How can a binder grip a surface that mixes aromatic rings, acidic side chains, hydrophobic patches and exposed loop backbone? This site on the CcgAII protein of Enterobacterales poses that problem: its nonpolar parts need covering, while any polar group stripped of water needs a new partner. The binder here is a nanobody. All structures and outcomes below are computed predictions, and none comes from an experiment.

Target sequence: MCEYHDYEIINKYRNIFSELSKTEQSRCGCVYEMYQRNLSTAIDGYLSELTQEDKRKVIQLARAEFDYISPEEITEAIRQNQEDGYCSHGLDPNCCPLGCGDI

Starting nanobody: QVQLVESGGGLVQAGGSLRLSCAASGITFPLHQMGWYRQAPGKERELVAGIGRAGTTKYYADSVKGRFTISRDNAKNTVYLQMNSLKPEDTAVYYCAAKRKILRPFDYWGQGTQVTVSS

Predicted starting complex, target first:
Amino acid sequence: MCEYHDYEIINKYRNIFSELSKTEQSRCGCVYEMYQRNLSTAIDGYLSELTQEDKRKVIQLARAEFDYISPEEITEAIRQNQEDGYCSHGLDPNCCPLGCGDI
Amino acid sequence: QVQLVESGGGLVQAGGSLRLSCAASGITFPLHQMGWYRQAPGKERELVAGIGRAGTTKYYADSVKGRFTISRDNAKNTVYLQMNSLKPEDTAVYYCAAKRKILRPFDYWGQGTQVTVSS
């Protein structure tokens, strides 16, 4: 089940993540960074259902084709943004179109 | 030396099409997310479309969805915006932008190209 299973798993999740990308695009409005964050969070939901071997392969797909960022990377980016005076979306809090004073 | 150079703007009648290009130099282009912004007179600059590093994830503002298509060619260090079914409200200066750091503002900006859509 090696290369054939890998092909099936990768194609399955490529299709799933492509549909997620369309869904999150329709929900985000005007901020690309929120789209990327929301898409990555939606992807995390599918990673939890996988074996560790399949999860590793699907993470590689997500990083390569969907700009996936892990929860740990998001947390670190938010921390760095706060140190540098940006909101959690990477914008000036006074100019964030989402009304960010918080994240 | 980082440069983002837009081209392809101009005057077009409503219903027409334009294709914008943005040639990048001085960055490791395949490692950057790219975007197109626009700013109409008296309005704030707004994101029009964004595209991930591999070119598979794309984001569009609701006002252009179905009419505009963003794409990129990493071998040519170029990002494109195909604009179809243009409307007078699409009139603006269009800016190319690039960023590498996640959840951060776009770092690099082009000088902009004027798009004018007449009735």
């Amino acid at each position: 089940m090696c290369e054939y299973h890998d092909y099936e798993i990768i194609n399955k999740y490529r299709n799933i993540f492509s549909e997620l990308s369309k869904t999150e695009q329709s929900r985000c409005g005007c901020v690309y960074e929120m789209y990327q964050r929301n898409l990555s969070t939606a992807i995390d939901g599918y990673l939890s259902e996988l074996t560790q071997e399949d999860k590793r392969k699907v993470i590689q797909l997500a990083r390569a084709e969907f700009d996936y960022i892990s929860p740990e990377e998001i947390t670190e980016a938010i921390r760095q943004n706060q140190e540098d005076g940006y909101c959690s979306h990477g914008l000036d809090p006074n100019c964030c179109p989402l009304g960010c004073g918080d994240i | 030396q980082v440069q983002l150079v837009e081209s392809g703007g101009g005057l077009v009648q409503a219903g027409g099409s334009l294709r914008l290009s943005c040639a990048a130099s001085g960055i490791t282009f395949p490692l950057h997310q790219m975007g197109w912004y626009r700013q109409a007179p008296g309005k704030e600059r707004e994101l029009v479309a964004g595209i991930g590093r591999a070119g598979t994830t794309k984001y569009y503002a609701d006002s252009v969805k179905g009419r505009f298509t963003i794409s990129r060619d990493n071998a040519k260090n170029t990002v494109y915006l195909q604009m179809n079914s243009l409307k007078p409200e699409d009139t603006a200066v269009y800016y190319c932008a690039a960023k590498r750091k996640i959840l951060r503002p776009f770092d690099y900006w082009g000088q902009g190209t004027q798009v004018t859509v007449s009735s």

Numbering runs sequentially along each chain, without an antibody scheme. Each mutant is made from, and compared with, the baseline, meaning the best design so far. Replacements are always in the binder.

How does I51R+K99R, with an arginine each in CDR2 and CDR3, compare with the starting design?

Result: It is inferior by the score. Originally, Ile51 only grazes target Tyr32, and Lys99 forms a salt bridge with target Glu33. Arg99 keeps the positive charge, whereas Arg51 puts one in place of a hydrophobic group. The mutant has no reliable pose, and neither replacement can be blamed alone.

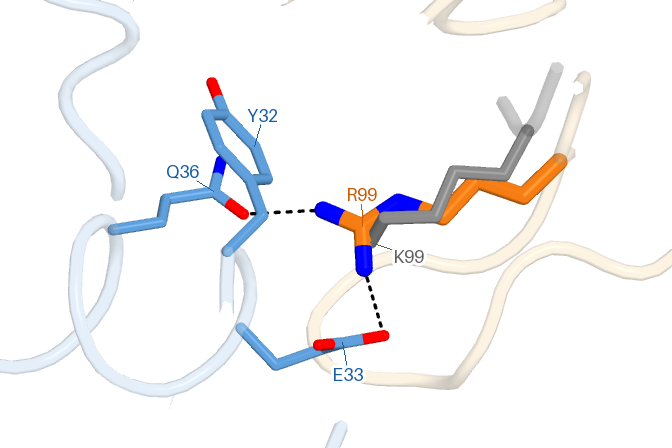
K99R is shown with target Tyr32, Glu33 and Gln36, the old side chain in gray, the new in orange and the target residues in blue. The close-ups each come from a single predicted structure, whose polar contacts are dashed; only those that persist from model to model count as bonds in the text.

What happens with A54P in CDR2?

Result: By the score, this mutant is far inferior. Ala54 makes only glancing contact with target Ala64, Glu65 and Asp67, and the mutant cannot be placed with confidence. Proline restricts the backbone and removes its amide hydrogen, so it may distort the loop.

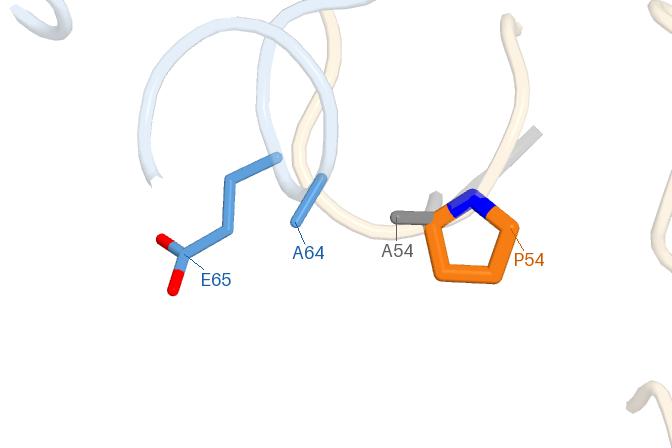
A54P is laid onto the earlier design's pose beside target Ala64 and Glu65.

How does the CDR2 pair I51P+Y59R fare?

Result: The pair is far inferior by the score. Tyr59 lies against target Gln25, Tyr32, Tyr35 and the loop from Cys28 to Cys30, hydrogen bonding to that loop's backbone. No dependable pose emerges for the mutant. Flexible, charged arginine may be a poor substitute for the ring, though Pro51 could also be responsible.

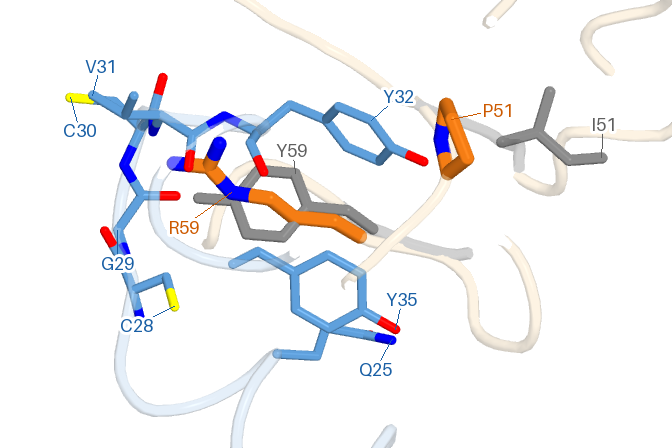
I51P+Y59R is laid onto the earlier design's pose near target Gln25, Cys28 to Tyr32, and Tyr35.

What does K58P do in the same loop?

Result: It proves inferior by the score. Lys58 only brushes target Gln25 and Tyr35, and the mutant's pose is uncertain, so contacts explain little. Proline may disturb the backbone that positions binder Tyr59.

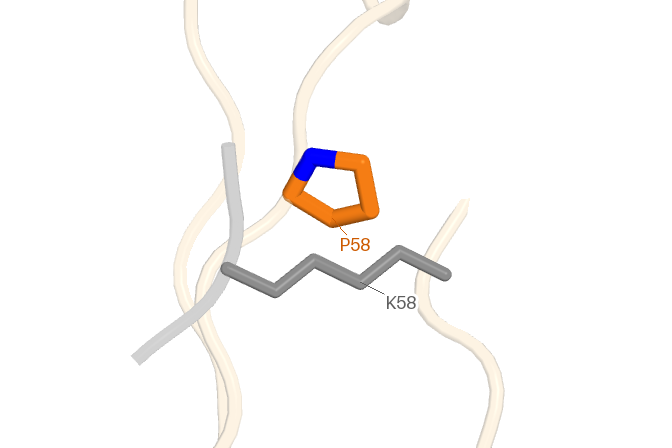
K58P is shown with no target residue near enough to draw.

How does Y59H, exchanging one ring for another, compare?

Result: The mutant is inferior by the score, so the starting design remains the baseline. No trustworthy pose shows what becomes of the tyrosine's contacts. Histidine is smaller and more polar, and probably fits less well against target Tyr32 and Tyr35.

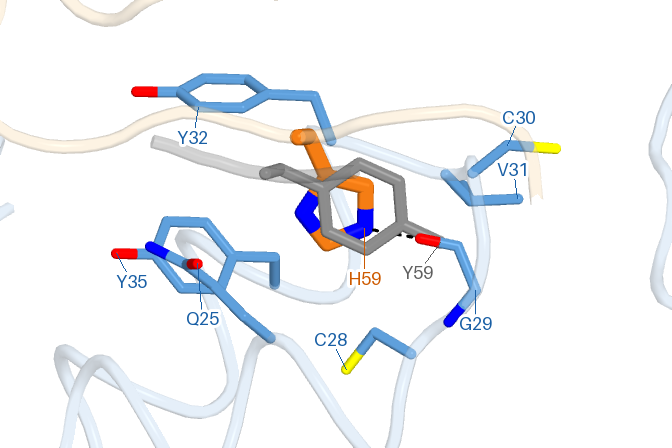
Y59H appears with target Gln25, Cys28 to Tyr32, and Tyr35.

What follows from I102P in CDR3?

Result: This mutant is far superior by the score and becomes the baseline. Ile102 rests on target Ile69, Glu73 and Ala77, of which Pro102 keeps only Ile69. Elsewhere, binder Gln33 and Thr57 gain contacts with target Asp67, and binder Arg104 shifts its packing from target Asp84 to Gln80. Binder Gln33 and Tyr59 stop packing against target Tyr32 and Cys30, respectively. These exchanges do not obviously explain the gain; proline may hold CDR3 in a suitable shape.

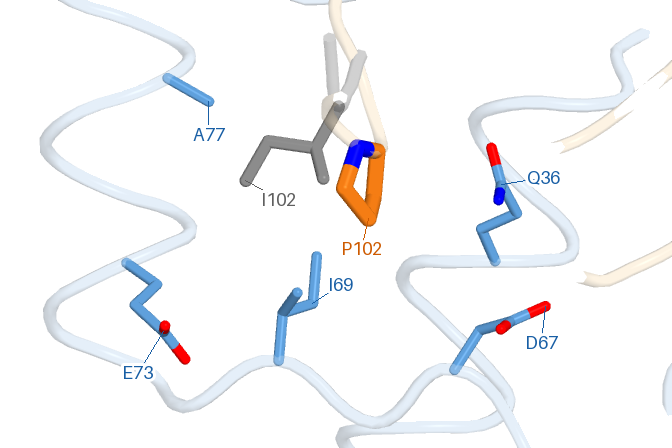
I102P appears with target Gln36, Asp67, Ile69, Glu73 and Ala77.

With Pro102 in place, how does Y59T fare?

Result: It is far inferior by the score. Tyr59 now packs against target Gln25, Cys28, Val31, Tyr32 and Tyr35 and hydrogen bonds to the target backbone from Cys28 to Val31. The mutant lacks a reliable pose, and threonine is presumably too short to span this surface.

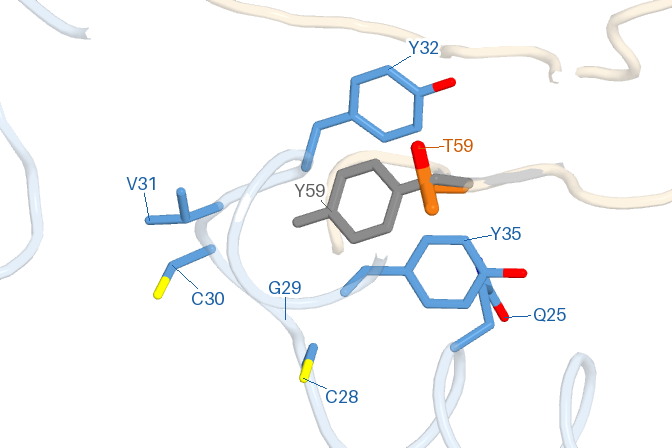
Y59T is laid onto the earlier design's pose by target Gln25, Cys28 to Tyr32, and Tyr35.

What is the effect of P105S in CDR3?

Result: The score is essentially unchanged, and Pro105 stays. Proline leans on target Tyr86, whereas serine makes a backbone-to-backbone hydrogen bond with target Gly90. Binder Gln33 gains contact with target Tyr32, while binder Tyr59 loses its bonds to target Cys28 and Val31. Gains and losses appear to cancel.

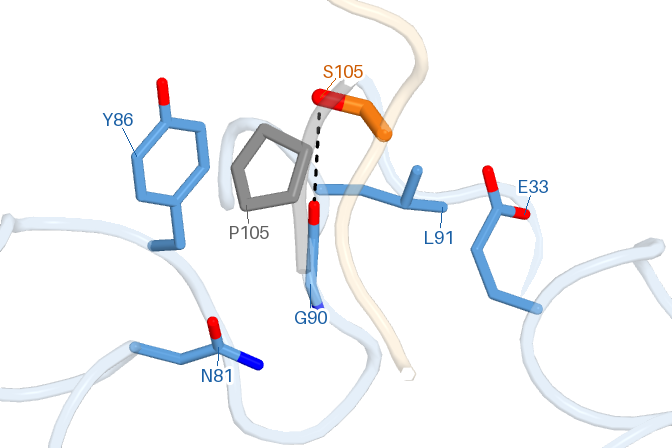
P105S is shown among target Glu33, Asn81, Tyr86, Gly90 and Leu91.

How does Q33P+T56I, spanning CDR1 and CDR2, compare?

Result: By the score it is far inferior. Gln33 hydrogen bonds to target Gln36 and Asp67, but Pro33 merely skims target Tyr32. Thr56 bonds to the backbone of target Glu65, where Ile56, lacking a hydroxyl, can only pack. Binder Phe106 also loses its contact with target Tyr32. Giving up these interactions for little in return may be the cost, but the replacements cannot be judged separately.

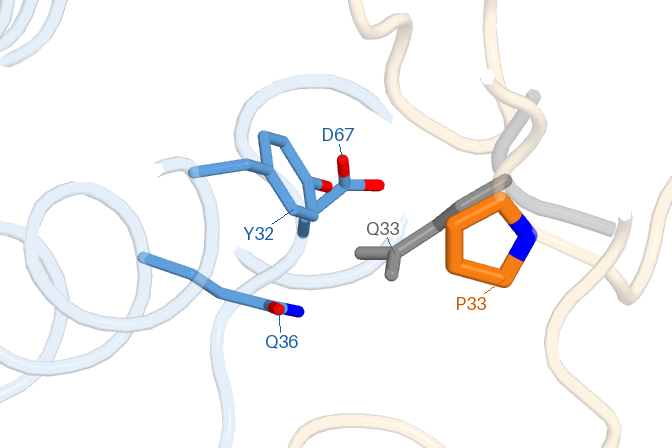
Q33P is shown with target Tyr32, Gln36 and Asp67.

What does I51L, which moves a methyl branch in CDR2, do?

Result: The leucine mutant is far inferior by the score. The backbone of Ile51 hydrogen bonds to target Tyr32, while Leu51 has no persistent target contact. Bonds from binder Gln33 to target Gln36 and from binder Arg53 to the backbone of target Arg63 also vanish. Isoleucine's shape may support the surrounding loops in a way that even its isomer cannot.

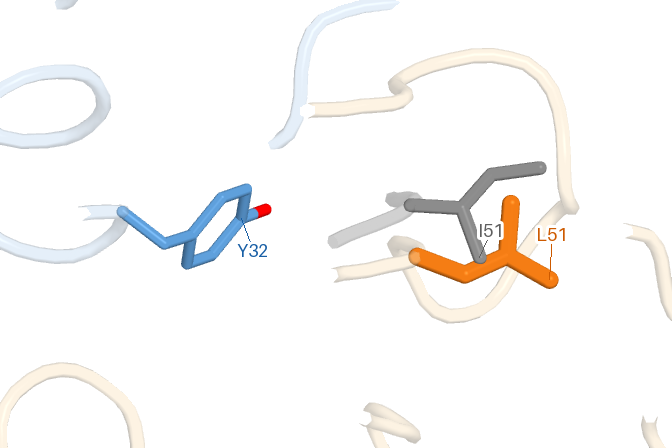
I51L is shown beside target Tyr32.

How does T57N in CDR2 turn out?

Result: It is superior by the score and is carried forward. Thr57 packs against target Tyr35 and Phe66 and hydrogen bonds to target Asp67. Asn57 retains the Phe66 packing and Asp67 bond, and adds hydrogen bonds to Tyr35 and the Phe66 backbone. Its amide, with separate donor and acceptor groups, seems well suited to linking these partners. The backbone of binder Lys58 also gains a bond to target Gln25.

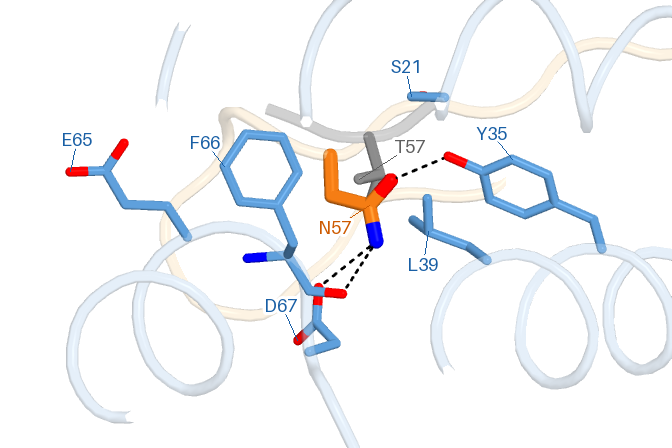
T57N appears with target residues including Tyr35, Phe66 and Asp67.

On this baseline, what comes of Y59F+L103H?

Result: The two designs are about level by the score, and the baseline stands. Phe59 lacks the hydroxyl and loses the bond to the backbone of target Gly29, yet packs broadly, including against target Tyr32 and Tyr35. In CDR3, His103 gives up leucine's contacts with target Ile69 and Ile74 but bonds to the backbone of target Glu33 and Ser88. The six-membered ring at position 59 may matter more than its hydroxyl, although the replacements could be offsetting each other.

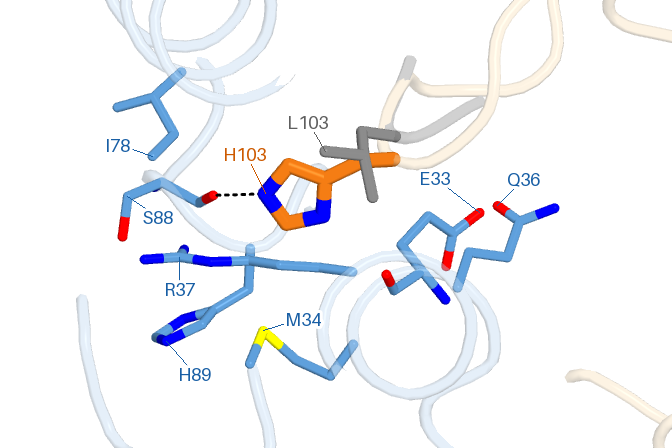
L103H is shown among target residues including Glu33, Arg37, Ser88 and His89.

What happens with Q33I+L103M?

Result: Superior by the score, this mutant becomes the baseline. Ile33 trades glutamine's hydrogen bond to target Gln36 for packing against target Tyr32 and Asp67. Met103 keeps leucine's contacts with target Arg37, Ile69, Ile74 and Ala77 and reaches Ile78, while its backbone bonds to target Gln36 as well as Asn81. Better nonpolar coverage plausibly helps, but neither replacement can take the credit alone.

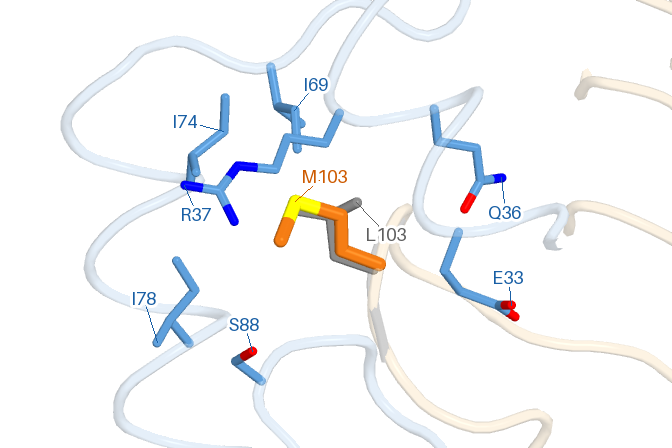
L103M is shown among target residues including Arg37, Ile69, Ile74 and Ile78.

How does K58T in CDR2 compare?

Result: It makes no real difference to the score, and Lys58 is retained. Both residues hydrogen bond to target Gln25 through their backbone. Together with K58P, this suggests that the main chain matters more here than the side chain.

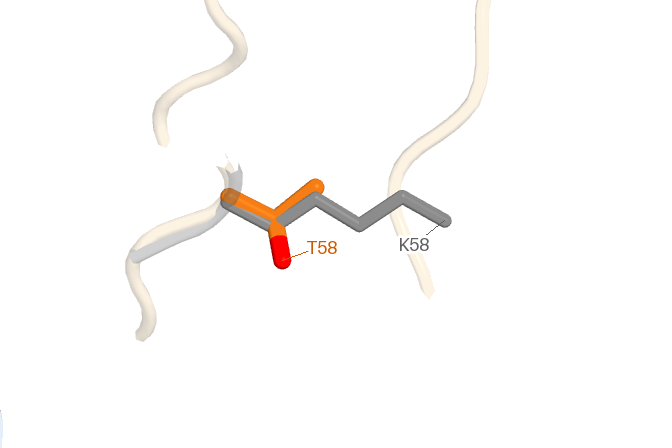
K58T is shown without target residues, as none lies close enough.

What is the outcome of F106R in CDR3?

Result: The mutant is far inferior by the score. Phe106 sits against target Tyr32, whereas Arg106 scarcely meets it or target Glu33. Binder Pro102 also loses its packing with target Gln36 and Asp67, as does binder Arg104 with target Ala77. The nearby acid yields no salt bridge, and the lost ring probably helps to seat CDR3.

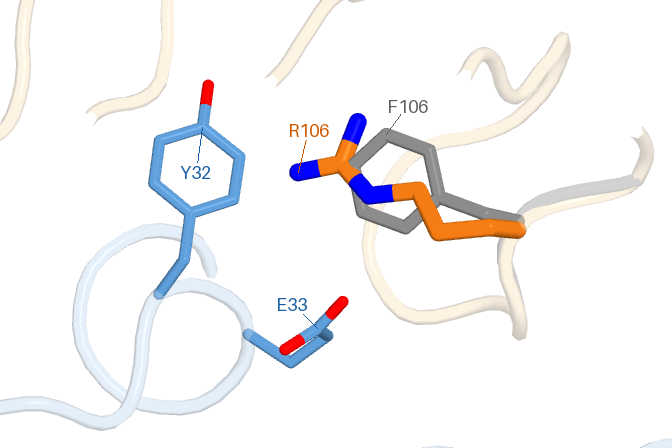
F106R appears beside target Tyr32 and Glu33.

How does the CDR2 pair G50D+Y59L fare?

Result: By the score, it is far inferior. Gly50 hardly reaches target Tyr32, but Asp50 presses against it, perhaps burying a charge. Leu59 still touches the target loop and Tyr32, yet loses the hydrogen bonds to the loop and the packing against target Gln25 and Tyr35. Binder Leu47 also parts from target Tyr32. Either replacement, or both, could account for the decline.

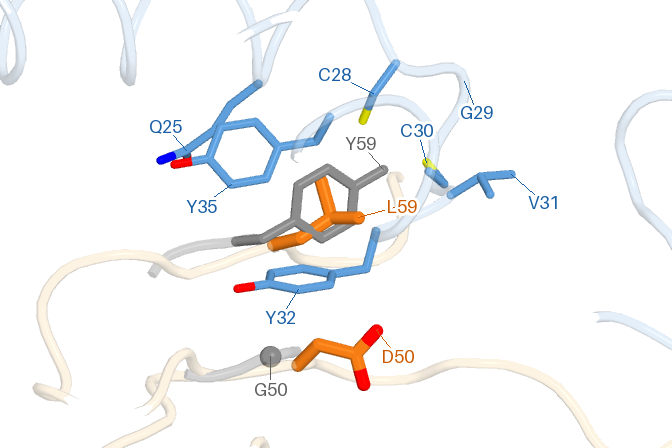
G50D+Y59L is shown with target Gln25, Cys28 to Tyr32, and Tyr35.

The best design overall carries Q33I+T57N+I102P+L103M. It is far superior to the start by the score, and its interface is predicted with confidence.

Final sequence: QVQLVESGGGLVQAGGSLRLSCAASGITFPLHIMGWYRQAPGKERELVAGIGRAGTNKYYADSVKGRFTISRDNAKNTVYLQMNSLKPEDTAVYYCAAKRKPMRPFDYWGQGTQVTVSS

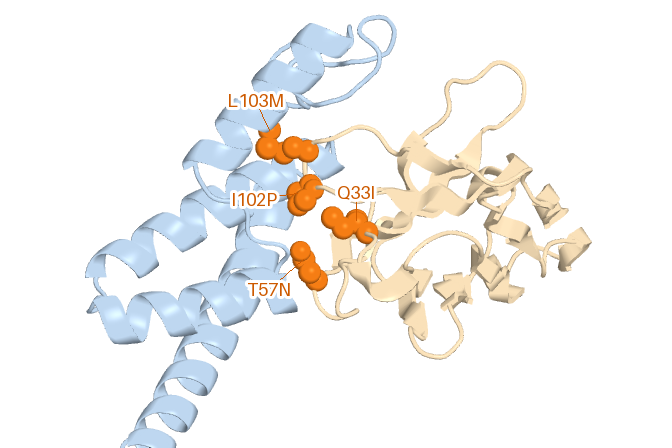
The whole final complex is shown with the target in pale blue, the binder in pale orange and the side chains that differ from the start as orange spheres.

The predictions favor a binder that surrounds target Tyr32 with nonpolar and aromatic side chains, here Ile33, Leu47, Tyr59 and Phe106. Position 59 does best with a six-membered aromatic ring, and tyrosine also bonds to the exposed target loop. In CDR3, they favor proline at 102 and a flexible hydrophobic residue such as methionine at 103, facing target Ile69, Ile74 and Ile78, although Met103 and Ile33 are supported only as a pair.

Around this packing, the modelled interface matches polar groups. Binder Asn57 links target Tyr35, Phe66 and Asp67, while binder Arg53, Lys99 and Arg104 pair with target Asp67, Glu33 and Asp84, respectively. Binder positions 58 and 105 allow some variation.

The predictions argue against replacing binder Ile51, shrinking the side chain at 59 or putting arginine at 106, and, less certainly, against aspartate at 50 or proline at 33. They also disfavor every CDR2 proline tried, so its benefit at 102 should be read as specific to that position.